# Reshaping an antibody against a HIRAN domain

The antibody covers a patch of a Methanobrevibacter HIRAN domain-containing protein, where strands bearing hydrophobic side chains are flanked by loops carrying lysines and acidic residues.

Target: MVDFSEMFITVNGTSFFHGVKPFQIGSILKLVKDPENLHDGEAIKVLMRYAGQVGFVANSPKTVAKGAMSAGRIYDKIMNPDYAKVRFIFKDSIIAQVLSHDELEQEKSDENSDVNKI

Starting antibody Fv: VH: EVQLVESGGGLVQPGGSLRLSCAASGFTFSNYFMNWVRQAPGKGLEWVSYILPLNLFIYYADSVKGRFTISRDNAKNSLYLQMNSLRAEDTAVYYCARVLGGIGVQIVTSSFAYWGQGTLVTVSS VL: DIVMTQSPLSLPVTPGEPASISCRSSQSVLSSFGKTYLDWYLQKPGQSPQLLIYLASNRFSGVPDRFSGSGSGTDFTLKISRVEAEDVGVYYCMQDKDDYTFGQGTRLEIK

Predicted structure:
């Protein structure tokens, strides 16, 4: 049985930044809403420590991994900024889970966590 | 050693239901994607469904979507396939399969590394 | 859907001779992470399928080195350098880049 904050996202657009190399299981991602994006009013930027922007939260049926939520589905459910952790790299997808309130507080308590450094 | 043992197959009439089980042992079940793959008599292999370690990411072949439900119970090391509205073309040996690489590796390798012995489902009047 | 097409569908071989099975995908199975999602499986008579080759060219644990996989993009080959009696069965290629689809199978028989 699964009972957690079940907002999983897909990172896309990585080729416009640093490719796929920055991503590892456990990587902390910063999610920043980009409401003035001319191409997508629901755009959410994905940032990492040291790398800056590494992609966007996927928002198209062609780019969102099956089982994950699109940027549009999570836009009003997350904070700005908010944080996610890479949980799966499966086939051609980087899949991250938006941290719950409790998980985020636990990450913040570790002074070395990337949550505190991005 | 990795072991997968399917059960629950049998004879059922069209429109009927069956529930298949797969008992897993010899590995940390909760770390692996699990699959059902079937083979009609004298025919090739057909993927049916997969489920990630959580009951969240579930996917079905078009041929079974809406009729079959995959689930898992990580506490019991068990995978399930609930088959409803069965049709003659669902007649097959059903295999449980575990992927090669679990969630502890950098990129999940989704090849079917381990297979059970299969359980036969016959849908016939 | 990515369609997988095997040839030949039937392959009689003399023991000790090489064998070659072709598999073609309707779309590339190369991922953005540089992995080629193409597997080969063997199903011996009366048995469950077993993994032979994963990611186009890697032998699974316990698979003899007379089996090799090669290819790129959309064209793939499984080779058996010297066929043995225990190699009899049906060989399937499979892509696992976008869902899972199997080829039709190639029946290898000793003549």
């Amino acid at each position: 049985m699964v009972d957690f904050s079940e907002m999983f996202i897909t990172v896309n657009g990585t080729s416009f930044f640093h490719g796929v190399k920055p991503f590892q299981i456990g990587s902390i991602l910063k999610l920043v809403k980009d409401p003035e994006n001319l191409h997508d009013g629901e755009a959410i930027k994905v940032l990492m420590r040291y790398a800056g922007q590494v992609g966007f939260v996927a928002n198209s049926p062609k780019t969102v991994a099956k089982g994950a939520m699109s940027a549009g589905r999570i836009y009003d459910k997350i904070m700005n900024p908010d944080y996610a952790k890479v949980r799966f790299i499966f086939k051609d997808s980087i899949i991250a889970q938006v941290l719950s309130h409790d998980e985020l507080e636990q990450e913040k308590s570790d002074e070395n966590s990337d949550v505190n450094k991005i | 050693e990795v072991q997968l043992v399917e059960s629950g197959g049998g004879l059922v009439q069209p429109g009927g239901s069956l529930r298949l089980s797969c008992a897993a042992s010899g590995f940390t079940f909760s770390n692996y994607f699990m699959n059902w793959v079937r083979q009609a008599p004298g025919k090739g292999l057909e993927w049916v469904s997969y489920i990630l370690p959580l009951n969240l990411f579930i996917y079905y072949a078009d041929s079974v979507k809406g009729r079959f439900t995959i689930s898992r119970d990580n506490a019991k090391n068990s995978l399930y396939l609930q088959m409803n509205s069965l049709r003659a073309e669902d007649t097959a040996v059903y295999y449980c399969a575990r992927v090669l690489g679990g969630i502890g590796v950098q990129i999940v390798t989704s090849s079917f590394a381990y297979w059970g012995q299969g359980t036969l489902v016959t849908v016939s009047s | 859907d990515i369609v997988m097409t095997q040839s030949p569908l039937s392959l009689p071989v003399t023991p000790g001779e090489p064998a070659s099975i072709s598999c073609r995908s309707s779309q590339s199975v190369l991922s953005s992470f540089g992995k080629t999602y193409l597997d080969w499986y063997l199903q011996k008579p009366g048995q469950s399928p077993q993994l032979l080759i994963y990611l186009a060219s890697n032998r699974f644990s316990g698979v003899p080195d007379r089996f090799s996989g090669s290819g790129s993009g959309t064209d793939f080959t499984l080779k058996i350098s010297r066929v043995e009696a225990e190699d009899v069965g049906v060989y399937y290629c499979m892509q696992d880049k976008d869902d899972y689809t199997f080829g039709q199978g190639t029946r290898l028989e000793i003549k």

All structures and binding effects here are computed estimates that only experiments could confirm. Numbering is sequential along each chain. Antibody residues are marked VH or VL, and unmarked residues are the target's. Each round builds on the working design, the best so far, and its replacements are kept only if they improve on it.

## Round 1: VH F57L, VL S32K

Problem: VH F57 lies against F8, K66, G67 and A68, while VL S32 hydrogen-bonds to D92. What do leucine and lysine do here?

Solution: The modelled interface is essentially unchanged. The leucine keeps G67 and A68 but trades F8 and K66 for I95. The lysine touches V20 and D92 and bonds to the D92 backbone. Gains and losses may cancel.

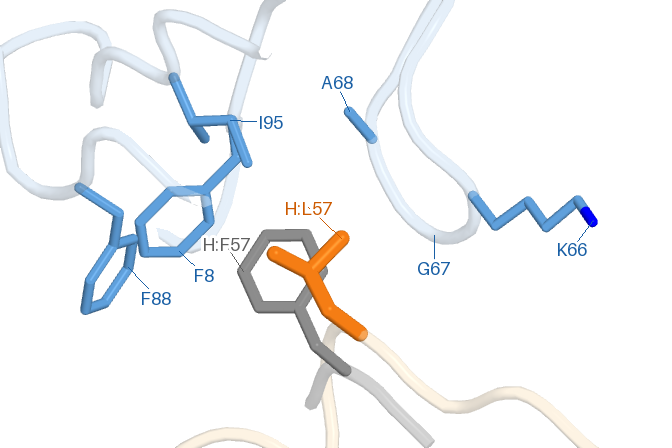
VH F57L near F8, K66, G67 and A68, with the old side chain gray, the new one orange and target residues blue. In every panel, a dashed line is a polar contact in that particular model; the text counts only contacts that most of the models share.

## Round 2: VL D96G, VL Y100T

Problem: VL D96 bonds to K91 through its backbone, and VL Y100 grazes K91. Does shrinking both matter?

Solution: The modelled interface holds steady. Glycine makes the same backbone bond and threonine still grazes K91, so neither original side chain seems essential.

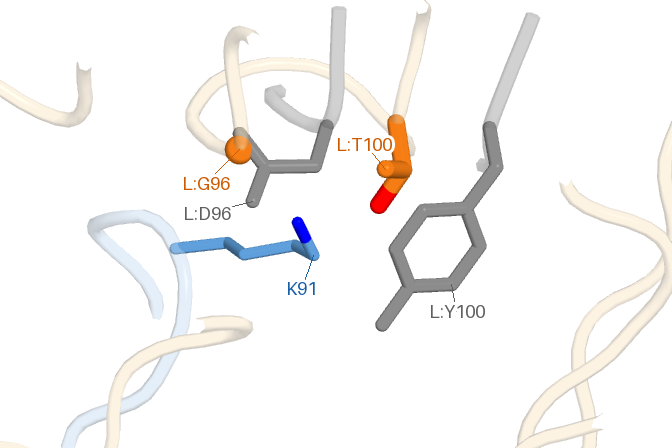
VL D96G and VL Y100T beside K91.

## Round 3: VL S31R, VL F33W

Problem: VL S31 brushes K91 and D92, and VL F33 nestles against V20, I89, D92 and I94. How do larger residues fare?

Solution: The modelled interface deteriorates, and no reliable pose emerges. Tryptophan may overfill the hydrophobic site, or arginine may sit poorly near K91.

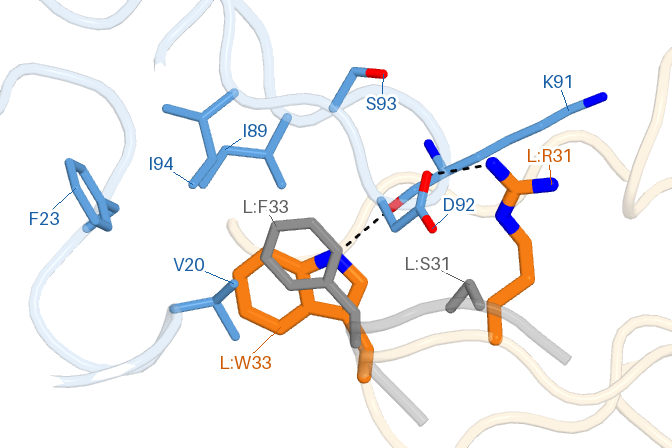
VL F33W and VL S31R near V20, I89, K91, D92 and I94.

## Round 4: VH L54V, VH Y59E

Problem: VH L54 touches F4, and VH Y59 rests on K66. What follows from a shorter side chain and a negative charge?

Solution: Little changes in the modelled interface. The glutamate forms a salt bridge with K66, while the valine loses F4. An exposed charge pair may gain little, since water competes for both partners.

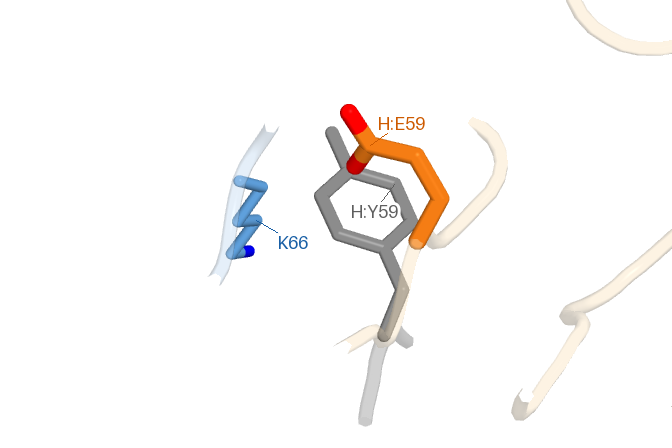
VH Y59E beside K66.

## Round 5: VH F57Y, VL D99G

Problem: VH F57 contacts F8 and the K66 loop. VL D99 forms a salt bridge with K66 and a backbone bond to K91. What if one gains a hydroxyl and the other loses its side chain?

Solution: The modelled interface deteriorates sharply, leaving no dependable pose. The hydroxyl may be hard to bury, or glycine may loosen CDR-L3.

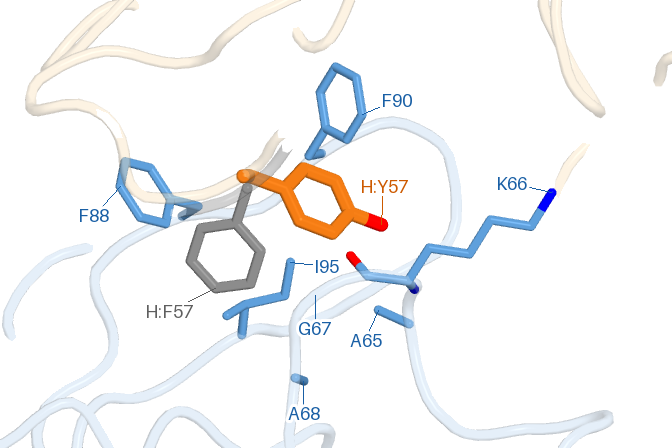
VH F57Y laid onto the earlier pose, near K66, G67, A68, F90 and I95.

## Round 6: VH L56I, VH Q106Y

Problem: VH L56 touches E6 and F8, while VH Q106 meets Q24 and bonds to the F23 backbone. How do isoleucine and tyrosine compare?

Solution: The modelled interface stays about level. Tyrosine reproduces both glutamine contacts, which suggests some tolerance here, and isoleucine keeps only F8. Elsewhere VH F57 gains F88 and I95, but VH I107 loses I89 and VL Y37 loses its K91 bond.

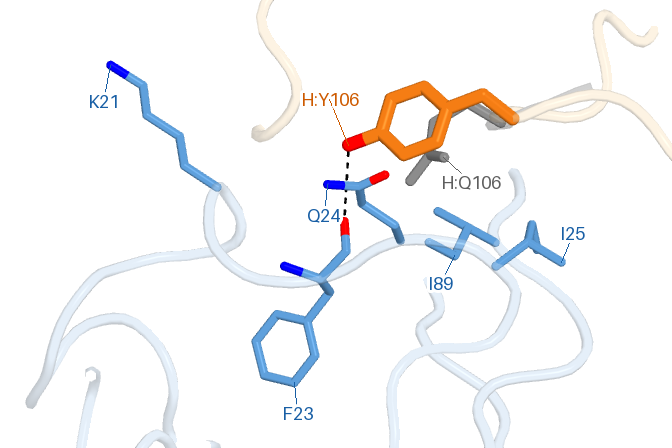
VH Q106Y near F23, Q24 and I25.

## Round 7: VH F33M, VL D96I

Problem: VH F33 sits on F90, and the VL D96 backbone bonds to K91. What happens with methionine and isoleucine?

Solution: The modelled interface deteriorates greatly, with no trustworthy pose. F90 may need a flat aromatic partner, or branched isoleucine may crowd a spot that tolerates glycine.

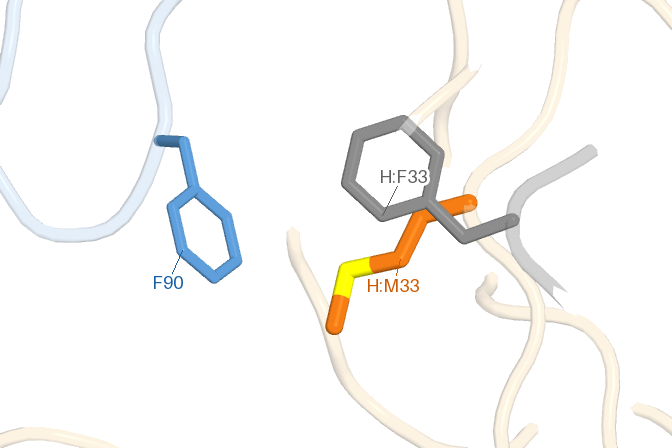
VH F33M beside F90.

## Round 8: VH Y50R, VH F57Q

Problem: VH Y50 leans on F90, and VH F57 on F8 and the K66 loop. Can polar side chains replace these rings?

Solution: A steep deterioration of the modelled interface follows, and the pose is uncertain. The pair probably covers the hydrophobic patch poorly, and arginine could repel K66.

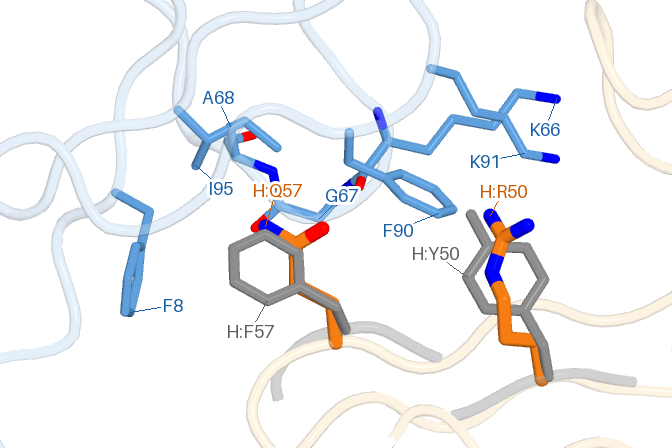
VH F57Q and VH Y50R laid onto the earlier pose, near F8, K66 and F90.

## Round 9: VH P53S, VL S32K

Problem: VH P53 has no lasting target contact, and VL S32 hydrogen-bonds to D92. What do serine and lysine bring?

Solution: The modelled interface improves, and this becomes the working design. The lysine lies against V20 and D92, keeping a backbone bond to D92. The serine stays off the target, yet nearby VH L52 gains F88, and VH F57 gains F88 and I95. Removing proline may let CDR-H2 settle, though neither replacement is tested alone.

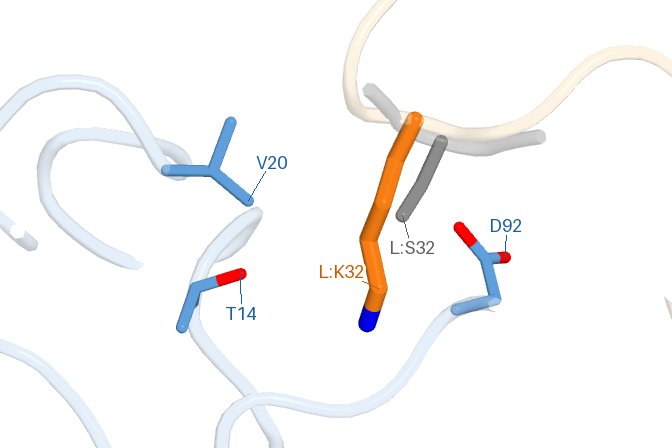
VL S32K near V20 and D92.

## Round 10: VH V99I, VL D99T

Problem: VH V99 makes no regular target contact, while VL D99 pairs with K66 and bonds to K91 through its backbone. What do isoleucine and neutral threonine change?

Solution: The modelled interface improves, so both join the working design. Threonine rests against K66 and keeps the K91 bond. Isoleucine remains off the target, but VH L52 gains F8, VH F57 gains F90, and VH S110 bonds to K91. A closer overall fit may outweigh the lost salt bridge.

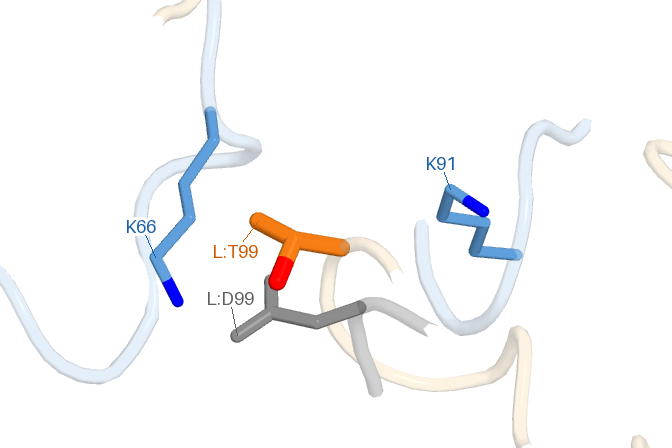
VL D99T beside K66 and K91.

## Round 11: VH F112L, VL K97R

Problem: VH F112 has no persistent target contact, and VL K97 touches D92. How do leucine and arginine perform?

Solution: The modelled interface deteriorates. Arginine forms a salt bridge with D92, but VH L52 loses F8 and F88, and VH F57 loses F90. The leucine, still off the target, may support the loops less well.

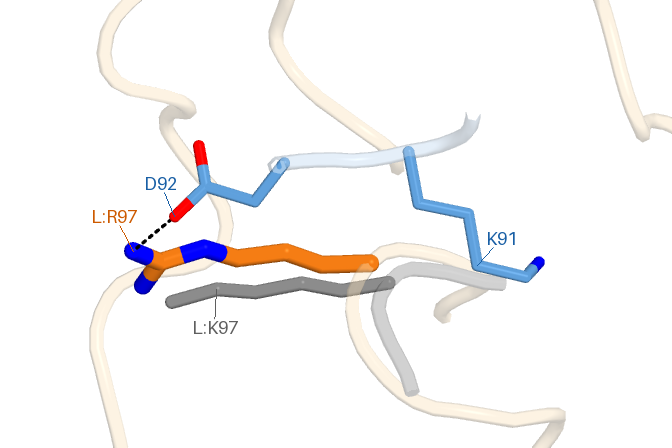
VL K97R near K91 and D92.

## Round 12: VH Y59Q, VL K97R

Problem: VH Y59 rests on K66, and VL K97 on D92. What if glutamine accompanies the arginine?

Solution: Here the modelled interface deteriorates markedly. Glutamine still touches K66 and arginine pairs with D92. Despite some new contacts nearby, VH Y50 loses its bond to the K66 backbone, VH L52 loses F8, and VH L56 loses E6. CDR-H2 seems to sit less well.

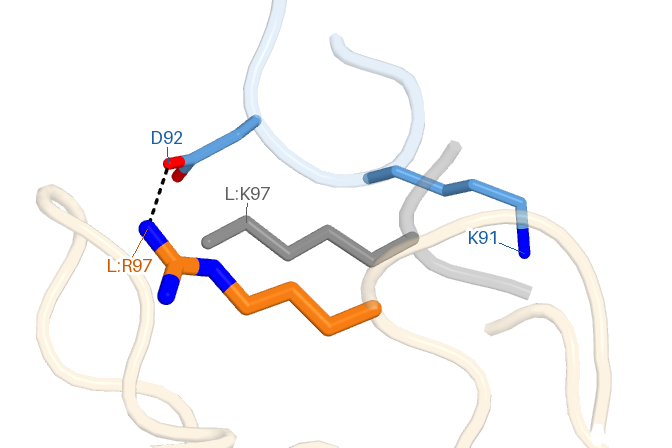
VL K97R beside D92 and K91.

## Round 13: VH F57M, VL K97R

Problem: VH F57 now spans F8, G67, A68, F90 and I95, and VL K97 touches D92. What do methionine and arginine do together?

Solution: The modelled interface deteriorates. Methionine retains only F90, probably lacking the ring's breadth. Arginine again forms its salt bridge, and VH L52 again loses F8, so the arginine itself may shift the fit.

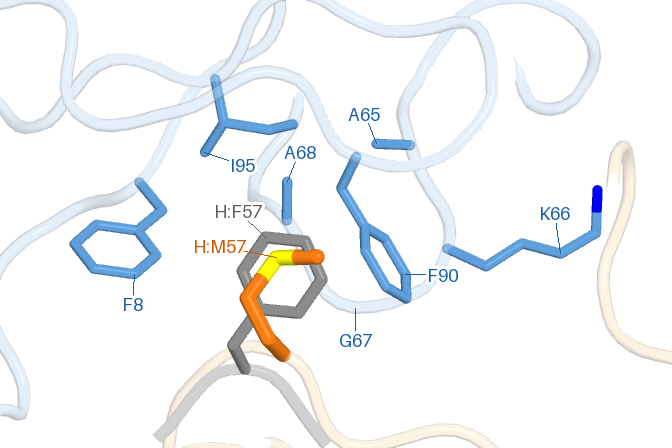
VH F57M near F8, G67, A68, F90 and I95.

## Round 14: VH Y50T, VH I107Y

Problem: VH Y50 touches K66 and F90 and bonds to the K66 backbone, while VH I107 meets I89. What if the first shrinks and the second grows?

Solution: The deterioration in the modelled interface is large. The new tyrosine keeps I89, but threonine loses steady contact, probably being too short. Neighbouring contacts with E6, F8 and F90 go too, and VH K65 comes near the like-charged K66.

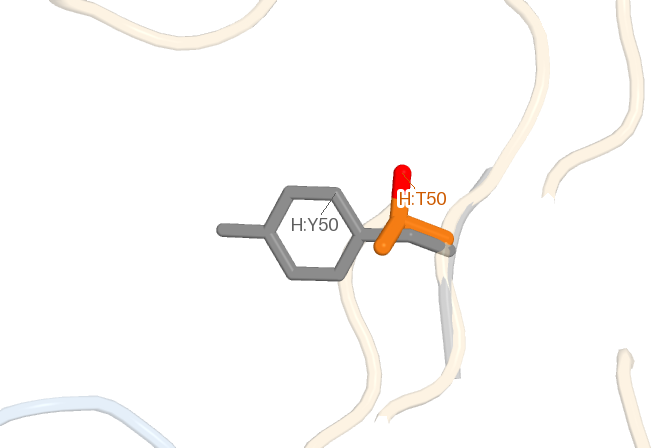
VH Y50T, with the old binder laid onto the new pose and no target residue close enough to draw.

## Round 15: VH L56F, VL S31P

Problem: VH L56 touches E6, and VL S31 skims K91 and D92. How do phenylalanine and proline fit?

Solution: The modelled interface deteriorates severely, and no convincing pose remains. The aromatic ring may be too bulky, or proline may distort CDR-L1.

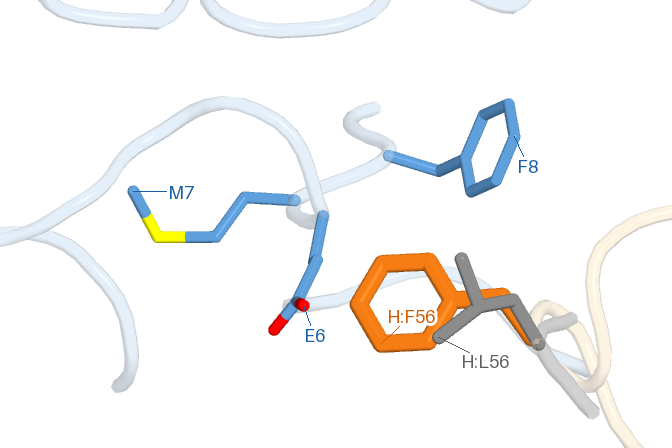
VH L56F laid onto the earlier pose, near E6, M7 and F8.

## Round 16: VH L52Q, VL Y37W

Problem: VH L52 contacts F8 and F88, while VL Y37 lies along K91 and bonds to its backbone. What do glutamine and tryptophan offer?

Solution: The modelled interface deteriorates heavily, without a settled pose. Glutamine probably suits the two phenylalanines poorly, and tryptophan lacks tyrosine's hydrogen-bonding hydroxyl.

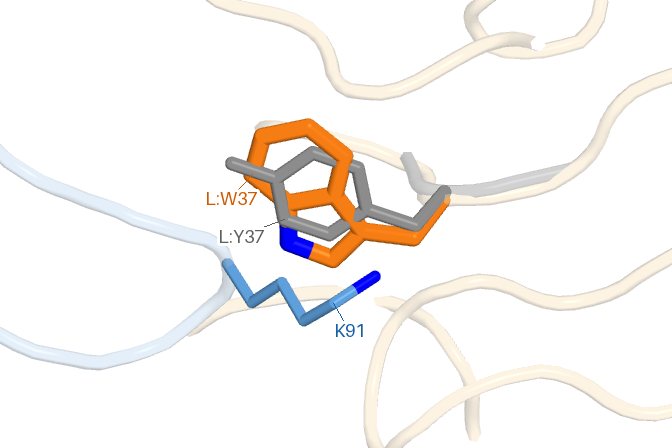
VL Y37W laid onto the earlier pose, beside K91.

## Round 17: VH I99L, VL T99D

Problem: VH I99 stays off the target, while VL T99 touches K66 and bonds to K91. What happens with leucine and the original aspartate?

Solution: The modelled interface deteriorates. Leucine grazes F90, and aspartate keeps the backbone bond to K91 without recovering its salt bridge. VH S110 loses its K91 bond, suggesting a subtle change in loop seating.

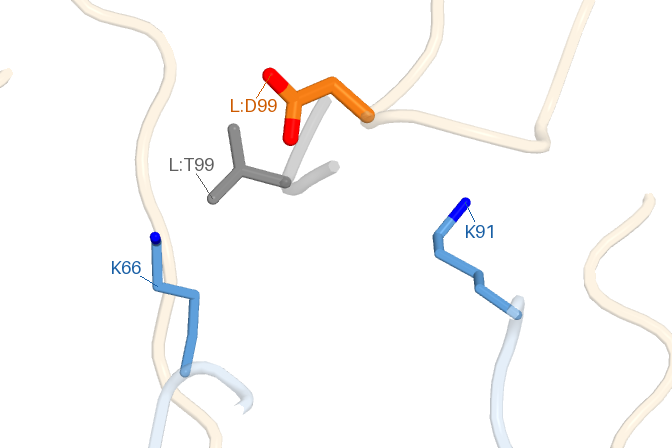
VL T99D near K66 and K91.

## What this target wants

The best design is that of round 10, carrying VH P53S, VH V99I, VL S32K and VL D99T. Its modelled interface improves greatly on the start, although the prediction is only moderately confident.

Final antibody Fv: VH: EVQLVESGGGLVQPGGSLRLSCAASGFTFSNYFMNWVRQAPGKGLEWVSYILSLNLFIYYADSVKGRFTISRDNAKNSLYLQMNSLRAEDTAVYYCARILGGIGVQIVTSSFAYWGQGTLVTVSS VL: DIVMTQSPLSLPVTPGEPASISCRSSQSVLSKFGKTYLDWYLQKPGQSPQLLIYLASNRFSGVPDRFSGSGSGTDFTLKISRVEAEDVGVYYCMQDKDTYTFGQGTRLEIK

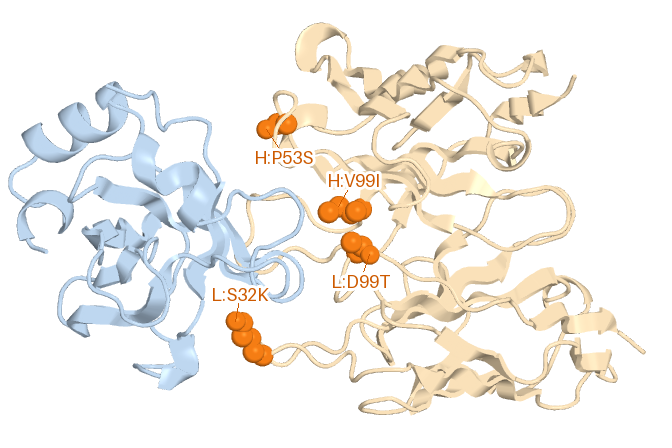
The final complex, with the target pale blue, the antibody pale orange and the changed side chains as orange spheres.

Because replacements come in pairs, individual preferences are inferences. The predictions favor hydrophobic cover for F8, F88, F90 and I95, with aromatic rings at VH 33, 50 and 57 and leucine at VH 52. They favor phenylalanine at VL 33 against V20, I89 and I94, and keeping the backbone bonds from VH Q106 and VH V108 to I89.

At the charged rim, the predictions favor hydrogen bonds to K91 from VL Y37, VH S110 and the CDR-L3 backbone, lysines at VL 32 and 97 beside D92, and VH Y59 and VL T99 against K66. Added salt bridges bring no net predicted gain in the pairs tried. The predictions argue against polar or much smaller residues over the hydrophobic patch, tryptophans at VL 33 or 37, and any new charge pair that comes at the cost of close packing.